Researcher: The target is a Planctomycetota protein annotated as polyketide cyclase / dehydrase and lipid transport: MPGPLQTYCLVRRQRLALPIGNVFSFFSDPHNLDLLTPPYMHFRIESQSPDHMAIGTRLLYTIRWRGLPMRWLTEIVEWEPGRRFVDQQIRGPYRRWHHTHTFEPDGDGTIMEDIVEYALPLGPIGRLAHALMVRRDVHQIFDYRAQRIAEWAGGAPLAN

The starting design is a 64-residue minibinder: MTVEELREEAVRVALRLARKSPEAYAEIREYWHQAYHDAKDPEERVRLLRRFIRKARRELRRLR

Co-folded model of the target and the binder:
């Protein structure tokens, strides 16, 4: 059998036709995230504690995955204003979810990168669920995100 | 127009407004959140989406 935890990685890069300050401000405000999330997920922020973004800030979301309501508690574990931030799951539908956001200036624009490292619960059952549906679901979320970012800021996804 | 088509239009106009003036979007985004989260049925969602779209288009005209 594979090791105790199978992890997966999704990497997306995109050039945005906006200055880095505007881009960082948009992505670092969690109340903007529902514009970038597929509507079928019914993404809703239930709480943020404390009420400012910093290392240790916790965000509680509700989502619907294939109609099933779920609660998702995340925490900011890195916060470098104008450069990067990292959130990770404390409690939720994944065994692990670690999402790195990086922002780099590129002339009058910005290159944004998402690195999502995730794992599913339930060992071999989770691996089968990933192969059959979860990988597609995660990729669809980030495809939608990339489309909305292009509508907001211009630009196109970059090759990884 | 379907709820999905209205939602798509609402998201597009919200993104345009947020690009033009993050402050102007922040002033009215509660109307989008109400339509997205708080509608009780599809008919109410259509009304709330239309309300948000009208407000966002008004802001975009003001900022022209």
């Amino acid at each position: 059998m594979p090791g105790p935890l199978q992890t997966y990685c999704l990497v997306r890069r995109q050039r945005l036709a906006l200055p880095i300050g505007n881009v960082f401000s948009f992505f670092s405000d969690p109340h903007n995230l529902d514009l970038l999330t597929p509507p079928y997920m019914h993404f809703r922020i239930e709480s943020q504690s404390p009420d400012h973004m910093a290392i240790g800030t916790r965000l509680l979301y509700t989502i619907r995955w294939r109609g099933l309501p779920m609660r998702w508690l995340t925490e900011i574990v890195e916060w470098e204003p104008g450069r990067r931030f990292v959130d990770q799951q404390i409690r939720g539908p994944y065994r692990r979810w670690h999402h790195t956001h990086t922002f780099e200036p590129d002339g009058d624009g910005t290159i944004m990168e998402d690195i999502v490292e995730y794992a599913l619960p339930l060992g071999p059952i989770g691996r089968l669920a990933h192969a059959l549906m979860v990988r597609r679901d995660v990729h669809q979320i980030f495809d939608y995100r990339a489309q909305r970012i292009a509508e907001w800021a211009g630009g196109a996804p970059l090759a990884n | 127009m379907t709820v999905e088509e209205l939602r798509e239009e609402a998201v597009r106009v919200a993104l345009r407004l947020a690009r033009k003036s993050p402050e102007a979007y922040a002033e009215i985004r509660e109307y989008w959140h109400q339509a997205y989260h708080d509608a009780k049925d599809p008919e109410e969602r259509v009304r709330l989406l239309r309300r948000f779209i009208r407000k966002a288009r008004r802001e975009l005209r003001r900022l022209r």

Where do they meet?

Modeller: The binder's first helix lies against target L35, P39, R148 and W152. Its second also reaches L35, along with the polar D29, H31, D34 and R44. All structures and outcomes here are computed predictions, not measurements. Each step mutates the baseline, the best design so far.

Researcher: What does A26K do in the binder's second helix?

Modeller: It comes out ahead in the prediction and becomes the baseline. Alanine has no steady target contact, whereas the long, positive lysine forms a salt bridge with target D29, the likely source of the gain.

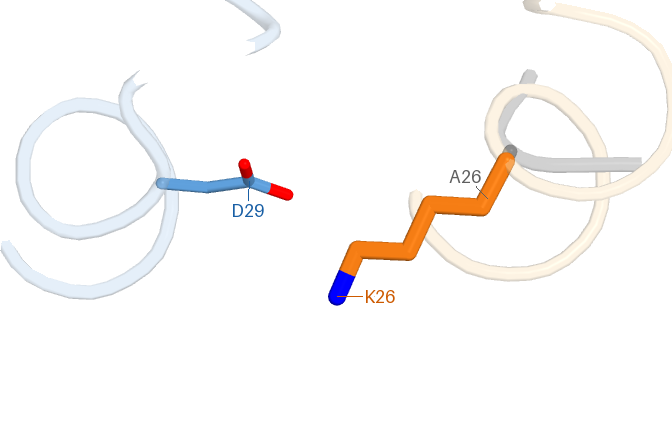
A26K beside target D29, with the old side chain gray, the new one orange and target residues blue. These views use one predicted model apiece and draw its polar contacts as dashes; the text counts only contacts that most of the models share.

Researcher: And E8D with V11I, in the first helix?

Modeller: The pair scores above the baseline and is kept. The shorter acid retains the salt bridge to target R148, while the larger isoleucine still rests against that arginine, perhaps more snugly. Binder R19 also gains contact with target A153. Neither mutation can be credited alone.

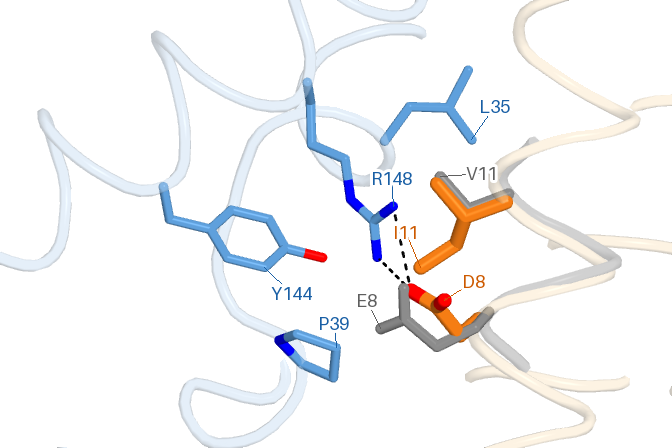
V11I and E8D with target L35, P39, Y144 and R148.

Researcher: What about R12Q and R19Y?

Modeller: They come out behind. Position 12 goes from grazing target R148 and E151 to touching W152. Tyrosine 19 keeps target L18 but loses arginine's packing and backbone hydrogen bonds with W152 and A153, which may outweigh that new contact.

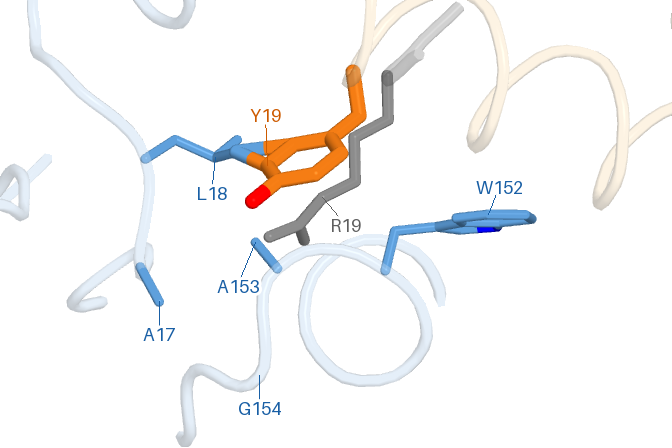
R19Y near target L18, W152 and A153.

Researcher: Suppose R19Q is paired with Y25Q?

Modeller: That scores far below the baseline, and the binder cannot be placed reliably. Glutamine is shorter than the arginine that reaches target W152 and A153, and lacks the ring Y25 lays against target L35. Either loss could matter.

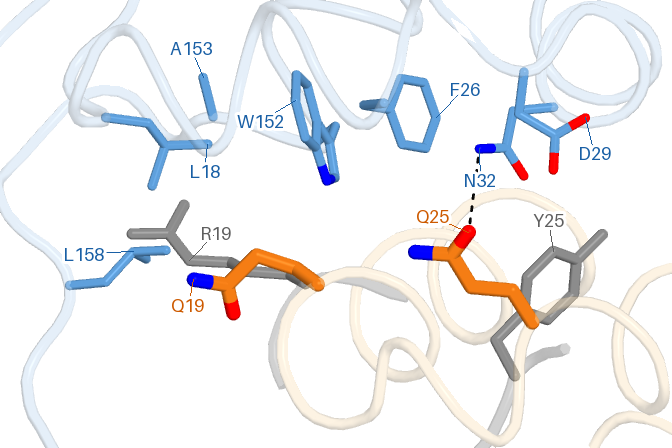
R19Q and Y25Q amid target L18, F26, D29 and W152.

Researcher: How do L15Q and R29G fare?

Modeller: They fall far behind, with no dependable placement. In the baseline, L15 nestles among target L35, R148 and W152, while R29 pairs with target D29, touches H31 and hydrogen-bonds to N32. Glutamine brings polarity to a greasy patch, and glycine removes a side chain and tends to loosen helices.

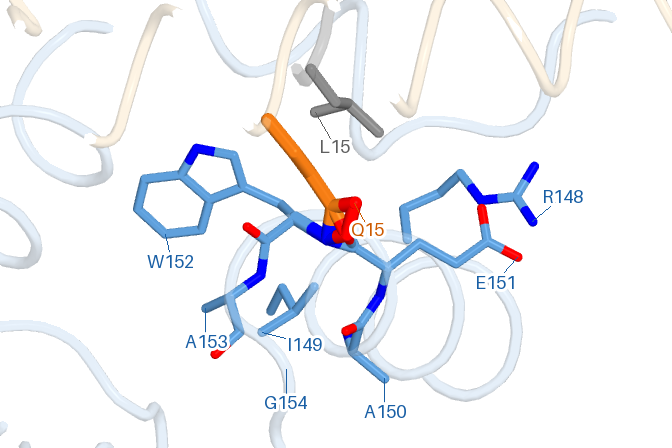
L15Q near target R148, E151 and W152.

Researcher: What happens with I11S alone?

Modeller: It scores far below the baseline. Serine replaces packing against target R148 with hydrogen bonds, but binder D8 loses its salt bridge there, and binder A14 leaves target L35. I infer that nonpolar bulk here supports the neighbouring contacts.

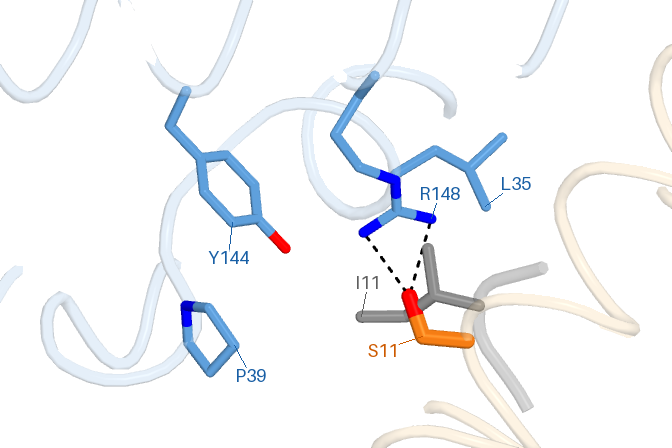
I11S with target L35, P39, Y144 and R148.

Researcher: And I11W together with R29M?

Modeller: These come out far behind, leaving the binder's position uncertain. Tryptophan may crowd the space isoleucine fills beside target R148, and neutral methionine cannot reproduce the salt bridge to target D29. The causes cannot be separated.

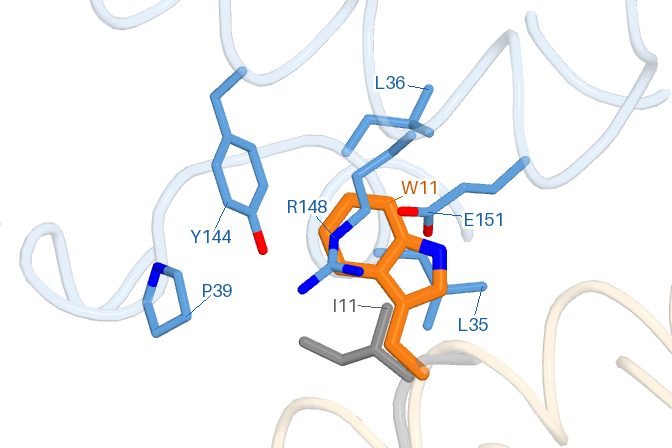
I11W laid onto the earlier design's pose, near target L35, Y144 and R148.

Researcher: How about R12E with R29N?

Modeller: The prediction puts them far behind. Glutamate 12 loses even the faint contact with target R148 and E151. Asparagine 29 only brushes target H31, giving up the bonds to D29 and N32. Binder D8 and I11 also disengage from target R148, so both helices are affected.

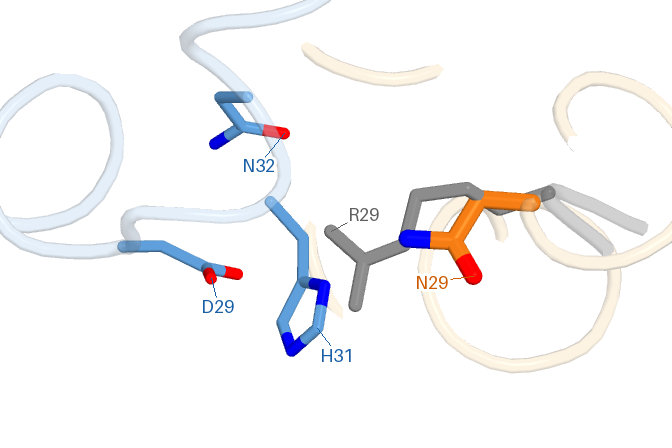
R29N with target D29, H31 and N32.

Researcher: What do R29T and W32R do?

Modeller: They score far below the baseline, and no trustworthy complex emerges. Threonine cannot form a salt bridge with target D29. Binder W32 hydrogen-bonds to target D34 and covers L35, a leucine that probably suits a ring better than a charge.

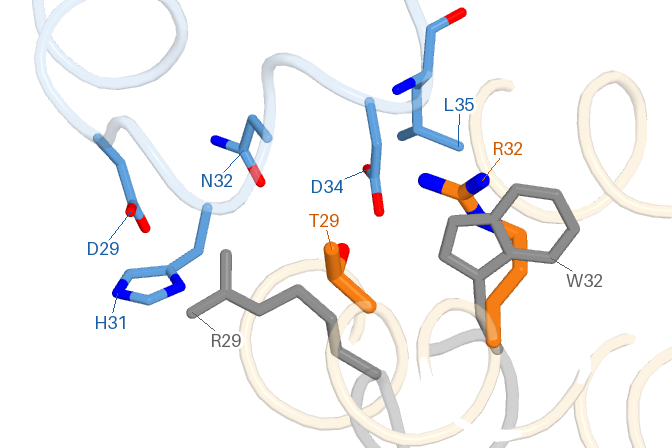
W32R and R29T laid onto the earlier design's pose, near target D29, D34 and L35.

Researcher: And A18S, in the first helix?

Modeller: It scores about level with the baseline, which stays unchanged. Alanine just grazes target F26 and W152. Serine adds a hydrogen bond to W152, but binder R19 loses one to target A153, so the effects may cancel.

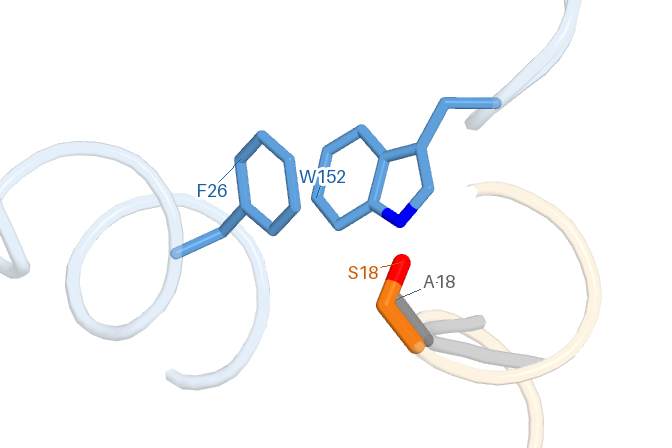
A18S beside target F26 and W152.

Researcher: What about W32F and H33Q?

Modeller: Together they come out ahead and form the new baseline. Phenylalanine keeps the packing against target L35 but gives up D34. Glutamine, like histidine, hydrogen-bonds to target H31, but also drops D34. Binder I11 now reaches target L35, while binder R29 loses its bond to target N32. A closer fit around L35 may compensate, though the contacts do not settle it.

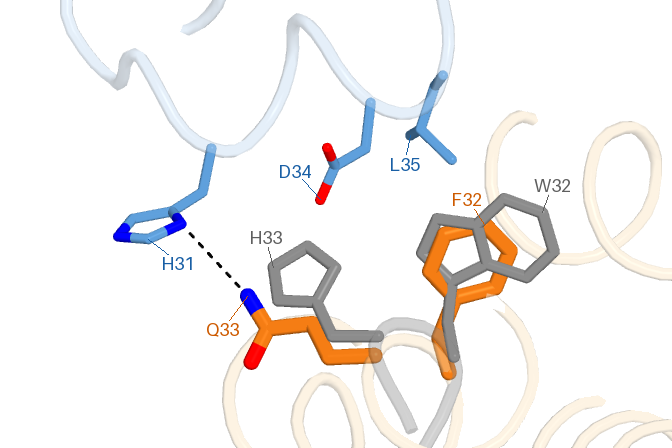
W32F and H33Q with target H31, D34 and L35.

Researcher: How does R12K with R19W compare?

Modeller: It lands far below the baseline. Lysine 12 stays marginal beside target R148. Tryptophan 19 spreads over target L18, N22, V23, F26 and W152, but lacks arginine's backbone hydrogen bonds, and binder R29 loses its salt bridge to target D29. Broader packing apparently cannot replace those polar links.

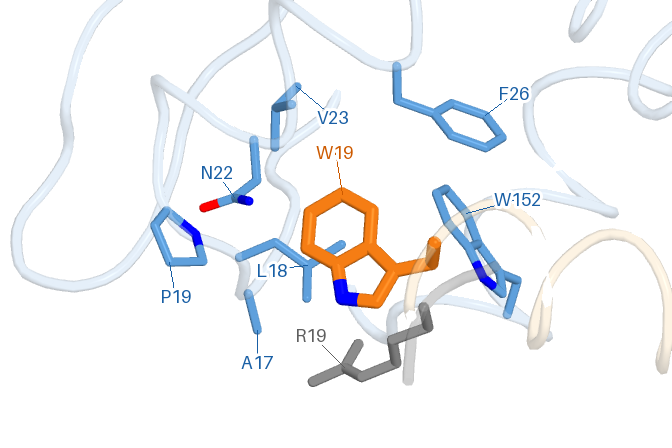
R19W among target L18, N22, V23, F26 and W152.

Researcher: And D38A by itself?

Modeller: That comes out far behind in the prediction. The salt bridge to target R44 disappears, and binder I11, A14 and F32 all lose contact with target L35. This suggests that the charge pair helps seat both helices.

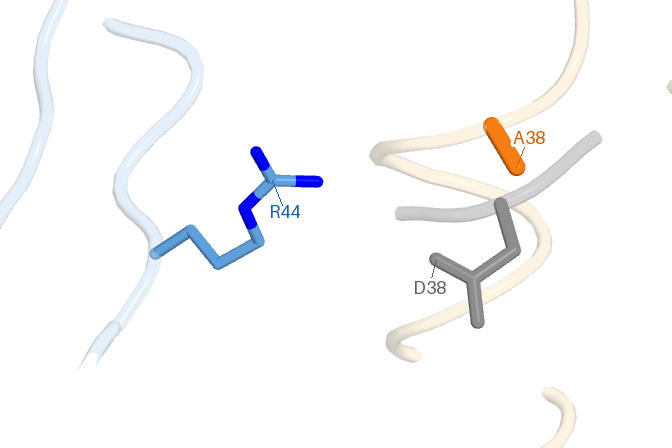
D38A beside target R44.

Researcher: What if I11A accompanies a return to tryptophan, F32W?

Modeller: The design scores far below the baseline. Tryptophan still meets target L35, but alanine loses that leucine and scarcely reaches R148. Missing bulk at position 11 would fit the serine result, although the reversal may contribute.

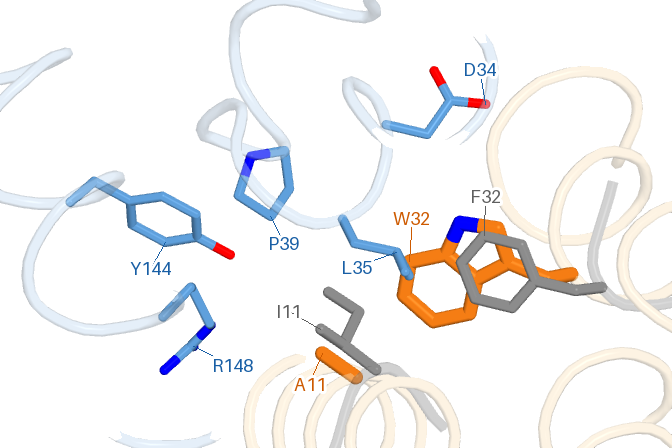
I11A and F32W near target D34, L35 and R148.

Researcher: What about L15D with R19M?

Modeller: They trail far behind, without a reliable binding arrangement. Aspartate puts a charge where leucine fits against target L35 and W152, and burying charge is generally costly. Methionine cannot supply arginine's hydrogen bonds to the target backbone.

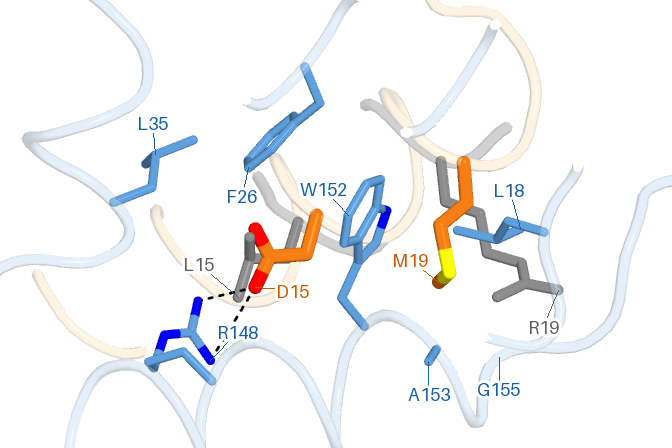
R19M and L15D near target L18, L35, R148 and W152.

Researcher: And R7M with D38E?

Modeller: This pair scores far below the baseline. Methionine touches target P39 as arginine does, but glutamate, despite its charge, loses target R44. Binder I11 and A14 again leave target L35. The resemblance to D38A suggests that the acid's length matters, though R7M may share responsibility.

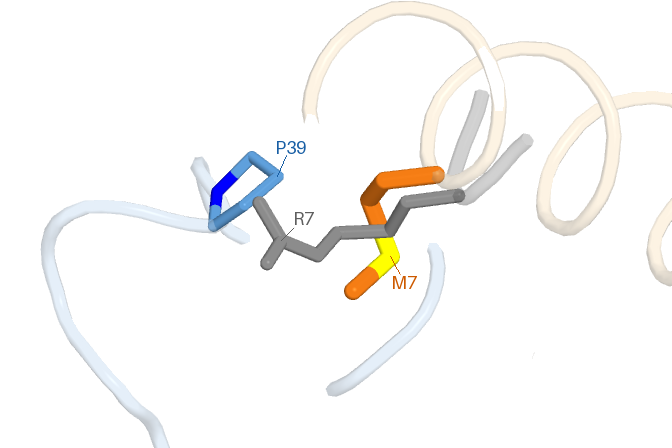
R7M against target P39.

Researcher: How do R19L and R29E fare?

Modeller: They come out far behind, with the binder's placement unresolved. Leucine cannot donate arginine's hydrogen bonds to target W152 and A153, while glutamate would face target D29 with a like charge.

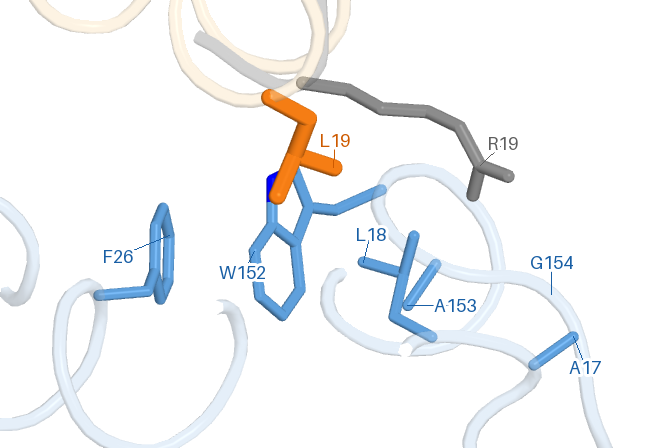
R19L laid onto the earlier design's pose, near target L18, W152 and A153.

Researcher: Which design is best overall?

Modeller: The one carrying E8D, V11I, A26K, W32F and H33Q. It scores far above the start, with a confidently predicted interface: MTVEELRDEAIRVALRLARKSPEAYKEIREYFQQAYHDAKDPEERVRLLRRFIRKARRELRRLR

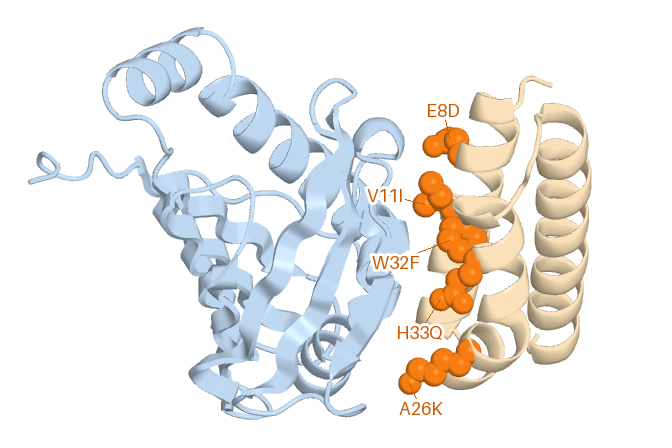
The final complex, with the target pale blue, the binder pale orange and side chains that differ from the start as orange spheres.

Researcher: So what does this target want from a binder?

Modeller: The predictions favor a nonpolar centre edged by well-placed polar contacts. Binder I11, A14, L15, Y25 and F32 gather around target L35, with I11 and L15 also meeting R148, and L15 reaching W152. Position 11 appears to need a medium-sized hydrophobic side chain.

Around that centre, they favor binder D8 opposite target R148, D38 opposite R44, R29 opposite D29, and Q33 hydrogen-bonding to H31. Binder R19 links to the backbone of target W152 and A153. Lysine at 26 helps when introduced, although its salt bridge is not among the final contacts.

They argue against shrinking position 11, making 15 polar, removing or lengthening the acid at 38, and replacing arginine at 19 or 29. The clearest evidence concerns I11S and D38A, each tried alone. The other warnings rest on paired mutations and are less certain.